# Shaping a minibinder against a nucleotidyltransferase

The target is a nucleotidyltransferase from Pseudomonadota: MRATRAGQSALLLLDVVEVLVREQLDYAVIGAFALSIYGAVRASTDVDALLQVPFDRLKDLQAAIRALGLKTSLHQGEAEDPVRGLLVINDAFGNQVDLLGGLQGLDPEIFSRTIGVPFADQVLRLAGREDFIAMKCFAGGPQDLLDARSAYDGAQGPIDLDLLRTVTRRFGRDAADRLESILGT

The starting minibinder is: NKELSKEERKEEVRELLKEMYDKVVKAYGEDDISEEYRNFYAGIAVFEFSNFGLSEEEIKELFKEVFQ

Predicted structure:
């Protein structure tokens, strides 16, 4: 275990990612750390990674994580929930990592579009900018849309607008409409 | 503890940021840290040190001081 105090959920994420890699699970880091890359550095309590796996695979992962001595809780989403499963992981210092086990409408190619960010002796796979924006449009709250706009405006190179529209439309009409509002309509 | 002055808490955070910087330089080399990667580490610093009784802006200032 890498963490030695509270506030070190990023180090707990490294311990969790080692398990994901060992279990041959694709993942994408999302939430506050992805936001820091694309838009605004701001405080957050959420450290999230996204998987796209059946709920039974989350149960197997829970067992592997508990074998490290970490506390876990596993929550199955209802049929209409956008997140189909949530595995919450805590260490002895109160650091927390949330694993999102499935997101309704997610393009499975998200894992081929991740970017690598070195951190400590590891490389974390972060969601790509277009997928990050699309997921914020799907979430659709006021702060989510500010985050999406920040990530769009913060691009230093061309954004793949065809990809962005395609992956956002997979999440539904409301997400697509929110994206078009961000793009200046 | 809670009786540390703000200046003492800043100094503690500055030393912890120097440790973080040394690890990043070891991984990247000093000249190759991109602005995007600096932002990633700034986000980690804000998240980690928010409970040290410092504002987000104070943490960002210390981060810039150390990460140049």
């Amino acid at each position: 275990m890498r963490a030695t105090r509270a506030g070190q959920s990023a180090l707990l994420l490294l311990d969790v990612v080692e398990v994901l890699v060992r279990e041959q699970l694709d993942y994408a880091v999302i939430g506050a750390f992805a936001l820091s890359i694309y838009g605004a550095v701001r405080a957050s309590t959420d450290v999230d990674a996204l998987l796209q796996v059946p709920f039974d695979r989350l149960k197997d992962l829970q067992a592997a994580i508990r074998a490290l001595g970490l506390k876990t809780s596993l929550h199955q989403g209802e049929a209409e929930d956008p997140v189909r499963g949530l595995l919450v992981i805590n260490d002895a210092f109160g650091n927390q990592v949330d694993l999102l086990g499935g997101l309704q409408g997610l393009d499975p190619e998200i894992f081929s579009r991740t970017i690598g960010v070195p951190f400590a002796d590891q490389v974390l796979r972060l969601a790509g900018r277009e997928d990050f924006i699309a997921m914020k449009c799907f979430a659709g709250g006021p702060q989510d849309l500010l985050d999406a706009r920040s990530a769009y405006d913060g691009a230093q190179g061309p954004i793949d607008l065809d990809l962005l529209r395609t992956v956002t439309r997979r999440f539904g009409r409301d997400a697509a409409d929110r994206l078009e509002s961000i793009l200046g309509t | 503890n809670k009786e540390l002055s703000k200046e003492e808490r800043k100094e503690e955070v500055r030393e912890l940021l120097k440790e973080m910087y040394d690890k990043v330089v070891k991984a990247y080399g000093e000249d190759d840290i991109s602005e995007e990667y600096r932002n990633f580490y700034a986000g980690i610093a804000v998240f980690e040190f928010s409970n040290f009784g410092l504002s987000e802006e104070e943490i960002k200032e210390l981060f810039k001081e150390v990460f140049q």

Every structure and binding effect described here is a computational prediction, not a measurement.

## Phe47→Lys + Glu56→Asp

The parent sequence, meaning the best design so far, is initially the starting binder. Its Phe47, on helix 2, lies against target Gly7, Ser9, Phe33, Ser44, Thr45 and Val47. Its Glu56, on helix 3, hydrogen-bonds to the backbone of target Ala43. Can you tell whether these substitutions tend to improve or spoil predicted binding?

They tend to spoil it, so the parent stays. Asp56 keeps the backbone bond. Lys47 still touches Phe33 and hydrogen-bonds to Ser9 and the Ser44 backbone, but leaves Gly7, Thr45 and Val47. A thin, charged chain probably cannot fill this pocket as a ring does.

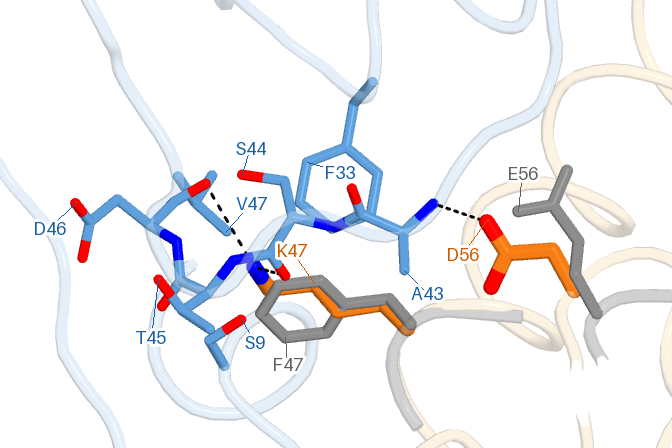
Phe47→Lys + Glu56→Asp near target Ser9, Phe33, Ala43 and Ser44, with old side chains gray, new ones orange and target residues blue. Dashes in these pictures mark polar contacts in a single prediction; some don't hold up in repeat predictions, and the text doesn't count them.

## Ala42→Asp + Glu48→Lys

On binder helix 2, Ala42 touches target Val41. Binder Glu48 forms a salt bridge with target Arg5, hydrogen-bonds to Gln8 and rests against Gly7 and Gln8. Does this mutant weaken or strengthen the modelled association?

It weakens it greatly, and no reliable pose emerges. Lysine would put a positive charge beside Arg5, and aspartate a negative one against nonpolar Val41. Either could be responsible.

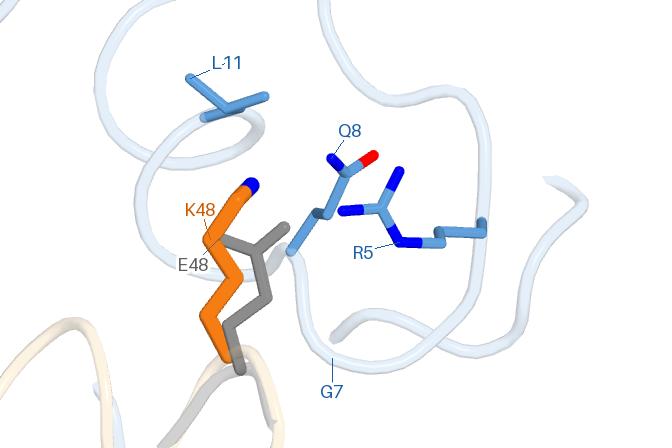
Glu48→Lys laid onto the parent's pose, near target Arg5, Gly7, Gln8 and Leu11.

## Leu16→Gly + Lys23→Tyr

On binder helix 1, Leu16 touches target Arg5, while Lys23 has no lasting contact. Do these substitutions undermine what the parent is predicted to do well?

No, they build on it, and this mutant becomes the parent sequence. Gly16 only grazes Arg5, but Tyr23 settles against target Leu11 and Ala120, and binder Tyr37 reaches target Ile37. The ring's new nonpolar contact is the likelier benefit, though neither substitution is tested alone.

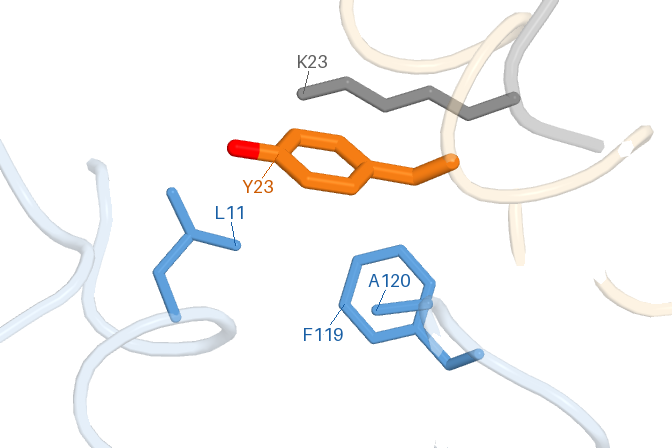
Lys23→Tyr beside target Leu11, Phe119 and Ala120.

## Glu48→Tyr + Glu56→Tyr

Binder Glu48 pairs with target Arg5 and Gln8, while binder Glu56 lies against target Arg42 and Ala43, bonding to the latter's backbone. With tyrosine at both, is the binder expected to bind more or less avidly?

Far less avidly, it seems, and the parent stands. The mutant cannot be placed with any confidence. Both sites lose an acid near a target arginine, and bulky rings may fit these loops poorly.

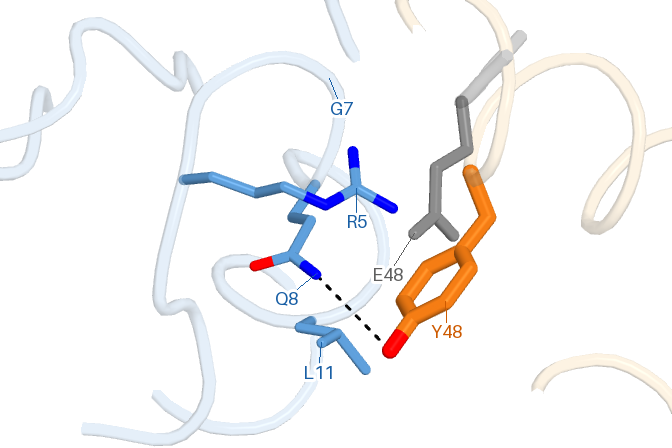
Glu48→Tyr near target Arg5, Gly7, Gln8 and Leu11.

## Phe49→Met + Glu56→Lys

Binder Phe49, on helix 2, only brushes target Arg5, whereas binder Glu56 holds target Arg42 and Ala43. Does this pair improve predicted binding?

No, it makes it much worse. Met49 has no stable contact, and Lys56 merely skims target Val41, giving up the Ala43 bond. Binder Glu48 gains bonds to target Ser9, but binder Phe40, Ile44 and Val46 each lose some packing. Repulsion between Lys56 and Arg42 is a plausible cause.

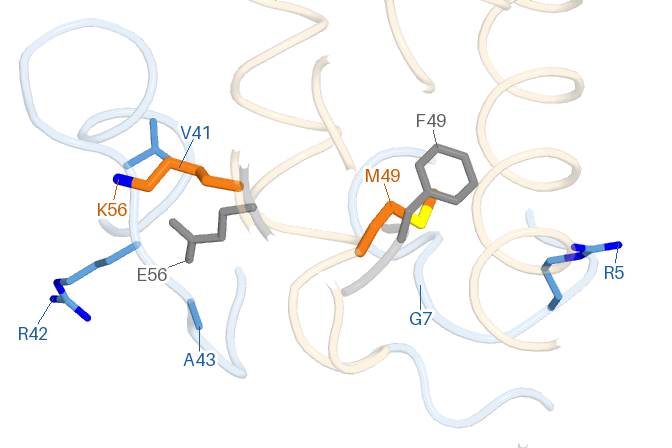
Phe49→Met + Glu56→Lys with target Arg5, Gly7, Val41, Arg42 and Ala43.

## Met20→Gln + Phe47→Tyr

Binder Met20, on helix 1, has no persistent partner, and binder Phe47 fills the pocket beside target Phe33. Would you expect these substitutions to improve or spoil binding?

They are predicted to spoil it. Gln20 scarcely reaches target Phe119. Tyr47 keeps target Phe33, Ser44, Thr45 and Val47 but leaves Gly7 and Ser9, and binder Glu48 loses its bond to target Gln8. The pocket may not welcome a hydroxyl, or polar glutamine may sit poorly beside Phe119.

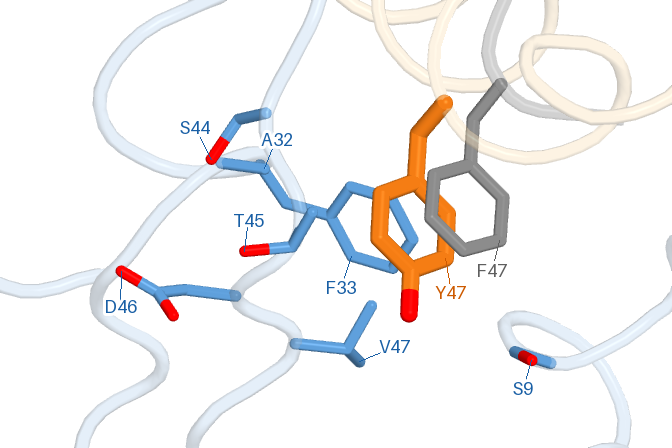
Phe47→Tyr among target Ser9, Phe33, Ser44, Thr45 and Val47.

## Tyr28→Phe + Glu48→Asp

Binder Tyr28, on helix 1, rests on target Pro118, and binder Glu48 engages target Arg5, Gly7 and Gln8. Does this mutant weaken or strengthen the computed association?

It weakens it, and the parent remains. Phe28 still touches Pro118. The shorter Asp48 gives up Arg5 and bonds to the backbone of target Ser9 and Ala10, while binder Glu19 takes over the Gln8 bond. Binder Tyr37 loses its bond to target Gly116, and binder Phe47 slips off target Gly7 and Ser44. These losses may outweigh the gains.

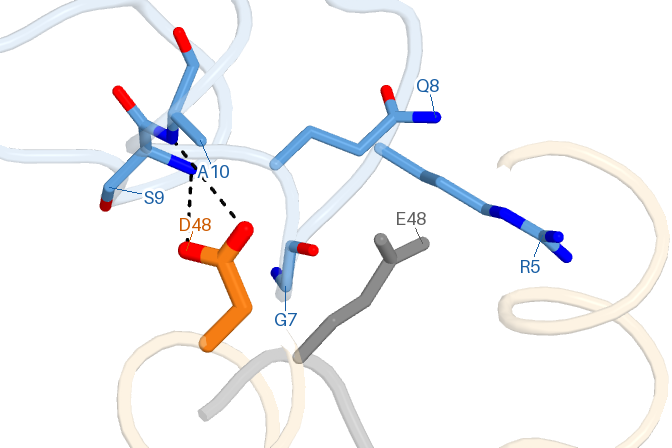
Glu48→Asp beside target Arg5, Gly7, Gln8, Ser9 and Ala10.

## Tyr23→Ile + Glu48→Asp

Binder Tyr23 covers target Leu11 and Ala120, and binder Glu48 has its salt bridge to target Arg5. Does this pair undermine the parent's predicted hold?

No, it keeps pace, without replacing the parent. Ile23 covers the same residues, suggesting that an aliphatic side chain can serve here. Asp48 again trades Arg5 for the target's Ser9 and Ala10 backbone, while binder Tyr37 loses target Ile37 and Gly116. Gains and losses may simply cancel.

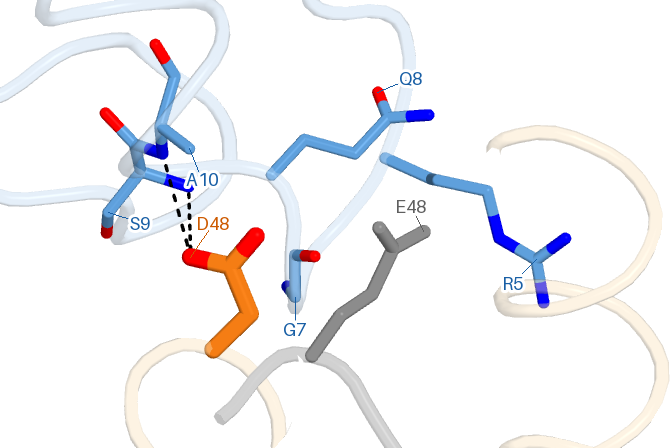
Glu48→Asp with target Arg5 and the stretch from Gly7 to Ala10.

## Glu36→Asp + Glu48→Asp

On binder helix 2, Glu36 leans on target Ile37, and Glu48 reaches target Arg5 and Gln8. With both acids shortened, is the binder expected to bind more or less avidly?

Less avidly, it seems. Asp48 bonds to target Ser9, but no longer to Arg5. Asp36 hardly reaches Ile37, and binder Tyr37 lets go of it too. Uncovering that nonpolar side chain may account for some of the decline.

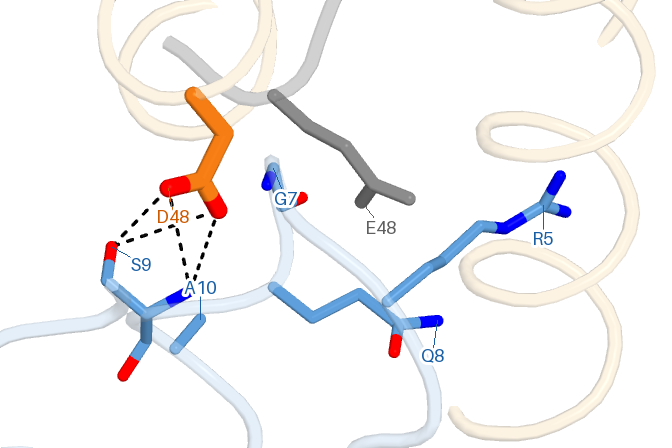
Glu48→Asp near target Arg5, Gln8, Ser9 and Ala10.

## Glu48→Arg + Glu56→Lys

Binder Glu48 and Glu56 sit by target Arg5 and Arg42, respectively. Does reversing both charges improve predicted binding?

No, it makes it far worse, leaving no trustworthy pose. Each new positive charge would face an arginine. Repulsion would also fit the earlier mutants with lysine at either position.

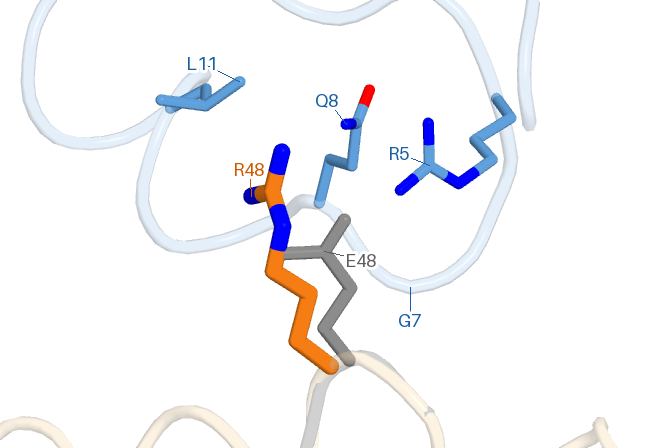
Glu48→Arg laid onto the parent's pose, near target Arg5, Gly7, Gln8 and Leu11.

## Val46→Trp + Lys60→Arg

Binder Val46, on helix 2, touches target Val41 and Ala43. Binder Lys60, on helix 3, lies against that valine and hydrogen-bonds to its backbone. Do you think these substitutions tend to improve or spoil modelled binding?

They tend to spoil it. Trp46 adds contact with target Arg42, but Arg60 finds no steady partner, and binder Glu56 loses both Arg42 and its Ala43 bond. The large ring may push helix 3 off this loop, or arginine may fail to reproduce lysine's geometry.

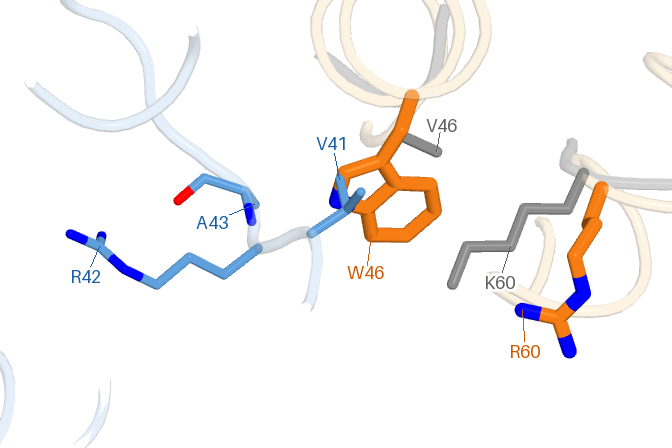
Val46→Trp + Lys60→Arg beside target Val41, Arg42 and Ala43.

## Tyr23→Trp + Glu48→Phe

Binder Tyr23 lies on target Leu11 and Ala120, while binder Glu48 makes polar bonds to target Arg5 and Gln8. Does this mutant weaken or strengthen the predicted association?

It weakens it severely, and no dependable structure results. The phenylalanine side chain can make neither a salt bridge nor glutamate's hydrogen bonds, which may be explanation enough, although the larger ring at 23 could contribute.

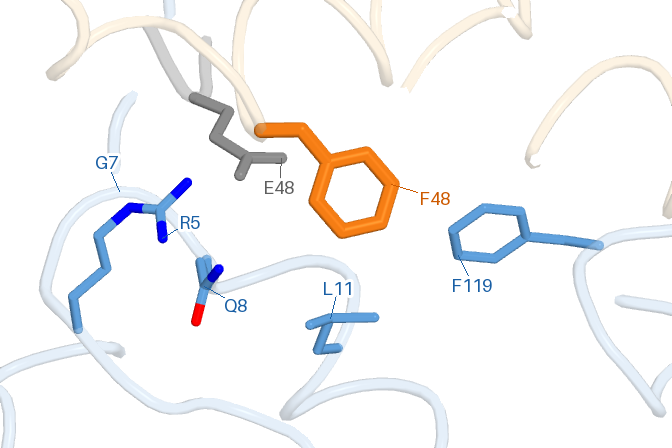
Glu48→Phe near target Arg5, Gly7, Gln8, Leu11 and Phe119.

## Phe40→Ile + Ile44→Met

On binder helix 2, Phe40 nestles among target Phe33, Val117, Leu124 and Leu126, and Ile44 meets target Ala10, Phe33 and Phe119. Do these substitutions undermine what the parent is predicted to do well?

Yes, badly, and the mutant's position on the target becomes uncertain. Both replacements are nonpolar, so shape is the likely issue. Isoleucine has less reach than phenylalanine, and flexible methionine lacks isoleucine's branch.

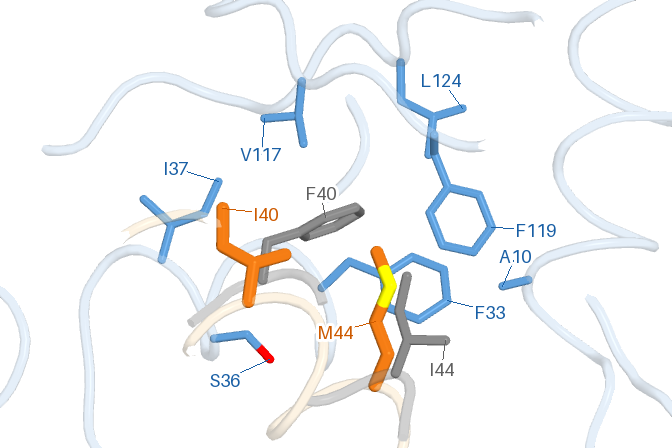
Phe40→Ile + Ile44→Met among target Ala10, Phe33, Val117, Phe119 and Leu124.

## Tyr23→Trp + Ile44→Leu

Binder Tyr23 touches target Leu11 and Ala120, and binder Ile44 spans target Ala10, Phe33 and Phe119. After these substitutions, is the binder expected to bind more or less avidly?

Much less avidly, it appears, so the parent is unchanged. Trp23 exchanges Leu11 for Phe119, and Leu44 keeps only Phe119. Binder Tyr37, Phe40 and Tyr41 also lose packing. Moving the branch at 44 or enlarging the ring at 23 probably unsettles the shared nonpolar patch.

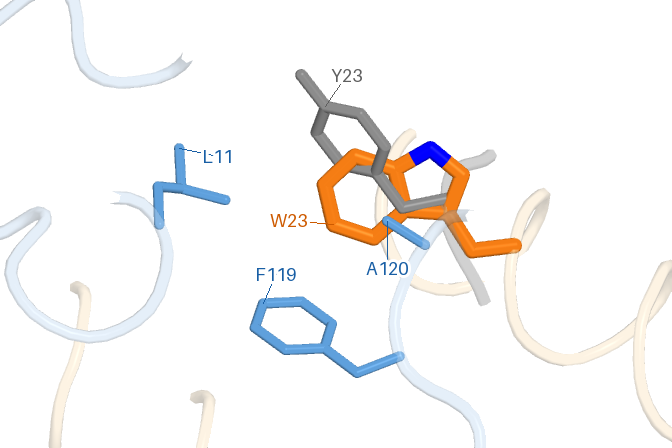
Tyr23→Trp beside target Leu11, Phe119 and Ala120.

## Met20→Leu + Glu48→Asp

Binder Met20 has no consistent contact, and binder Glu48 holds target Arg5, Gly7 and Gln8. Does this pair improve predicted binding?

Yes, greatly, and the mutant becomes the parent sequence. Leu20 sits against target Phe119, and Asp48 bonds to the target's Ser9 and Ala10 backbone. Helix 1 engages more widely, with binder Glu19 bonding to target Gln8, Tyr23 reaching target Arg2 and Lys26 meeting target Ala120.

Asp48 brings no predicted gain with its earlier partners, so leucine's nonpolar fit may be what tips the balance. Without a mutant carrying Leu20 alone, the credit belongs to the pair.

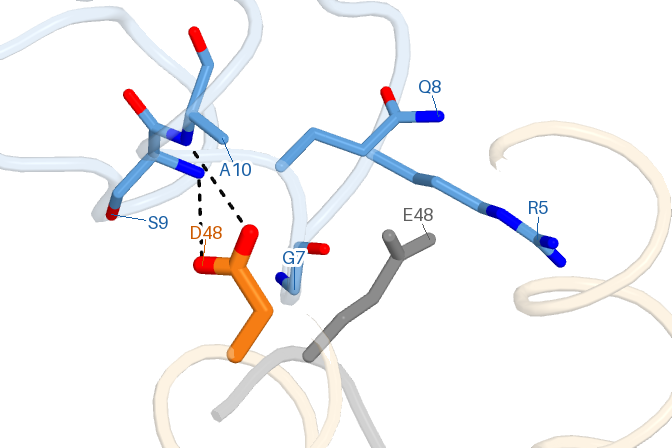
Glu48→Asp alongside target Arg5, Gly7, Gln8, Ser9 and Ala10.

## Glu19→Asp + Glu56→Gln

Binder Glu19 now forms a salt bridge with target Arg5 and a hydrogen bond with Gln8. Binder Glu56 touches target Arg42 and bonds to the Ala43 backbone. Can you say whether these substitutions improve or spoil predicted binding?

They seem to do neither, and the parent is kept. Asp19 retains the salt bridge but loses Gln8, and Gln56 preserves glutamate's contacts. Position 56 apparently needs a suitable hydrogen-bonding group more than a negative charge.

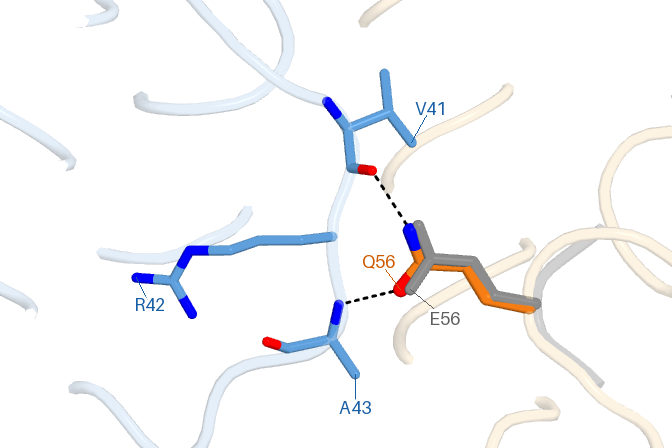
Glu56→Gln beside target Val41, Arg42 and Ala43.

## Ala27→Lys + Val46→Leu

Binder Ala27, on helix 1, fits against target Pro118 and Phe119 and shares a backbone hydrogen bond with Ala120. Binder Val46 touches target Val41, Arg42 and Ala43. Does this mutant weaken or strengthen the modelled association?

It weakens it sharply. Lys27 touches only target Asp121, and Leu46 loses Ala43. Binder Tyr23 loses its backbone bond to Ala120, and binder Lys26 leaves that residue too. The long lysine probably keeps helix 1 from approaching the loop, though leucine may share the blame.

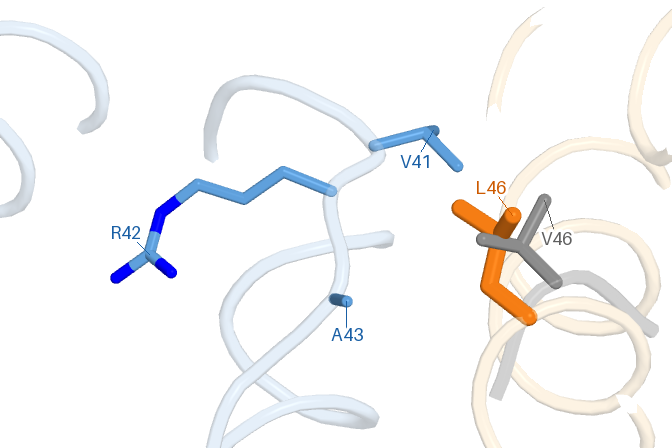
Val46→Leu beside target Val41, Arg42 and Ala43.

## Tyr28→Ile + Tyr37→Arg

Binder Tyr28 rests on target Pro118. Binder Tyr37 lies across target Ile37, Val117 and Pro118 and hydrogen-bonds to the Gly116 backbone. Does replacing both rings undermine the parent's predicted grip?

Yes, heavily, and the parent stays. Ile28 shifts to target Ala120, Arg37 keeps only Pro118, and binder Tyr23 and Lys26 lose contacts. Flat rings likely suit this proline-bearing strand better than a branched or charged chain does.

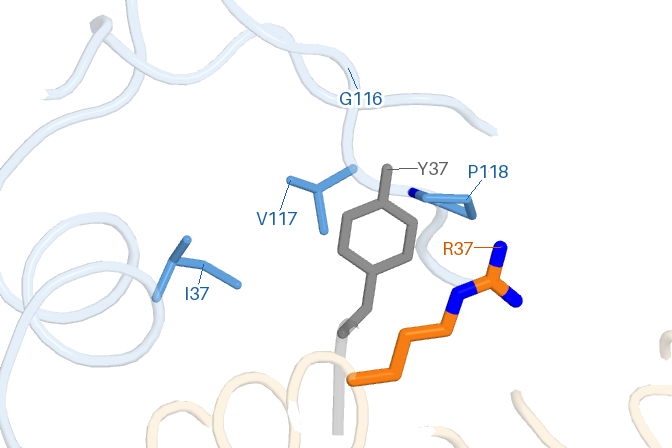
Tyr37→Arg near target Ile37, Gly116, Val117 and Pro118.

## What this target wants from a binder

The best design carries Leu16→Gly + Met20→Leu + Lys23→Tyr + Glu48→Asp. It has a confidently modelled interface and is predicted to bind far better than the starting binder.

Its sequence is: NKELSKEERKEEVREGLKELYDYVVKAYGEDDISEEYRNFYAGIAVFDFSNFGLSEEEIKELFKEVFQ

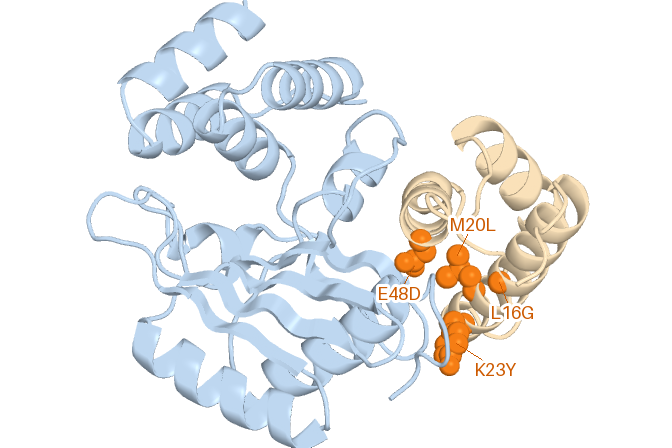
The whole final complex, with the target pale blue, the binder pale orange and side chains that differ from the start as orange spheres.

Because substitutions come in pairs, each positional preference is an inference. The predictions favor a closely fitted nonpolar core, with binder Phe40, Ile44 and Phe47 around target Phe33. Along target Gly116 to Ala120, they favor binder Leu20, tyrosine or perhaps isoleucine at 23, a small Ala27, and tyrosines at 28 and 37.

At the polar edges, they favor an acid at binder position 19 facing target Arg5, and one at 48, best as aspartate together with Leu20. The target's Val41 to Ala43 loop suits binder Val46, Lys60, and glutamate or glutamine at 56.

They argue against positive or aromatic side chains at binder positions 48 and 56, extra bulk at 27 and 46, and tryptophan at 23. Even conservative swaps in the nonpolar core belong to mutants predicted to bind worse.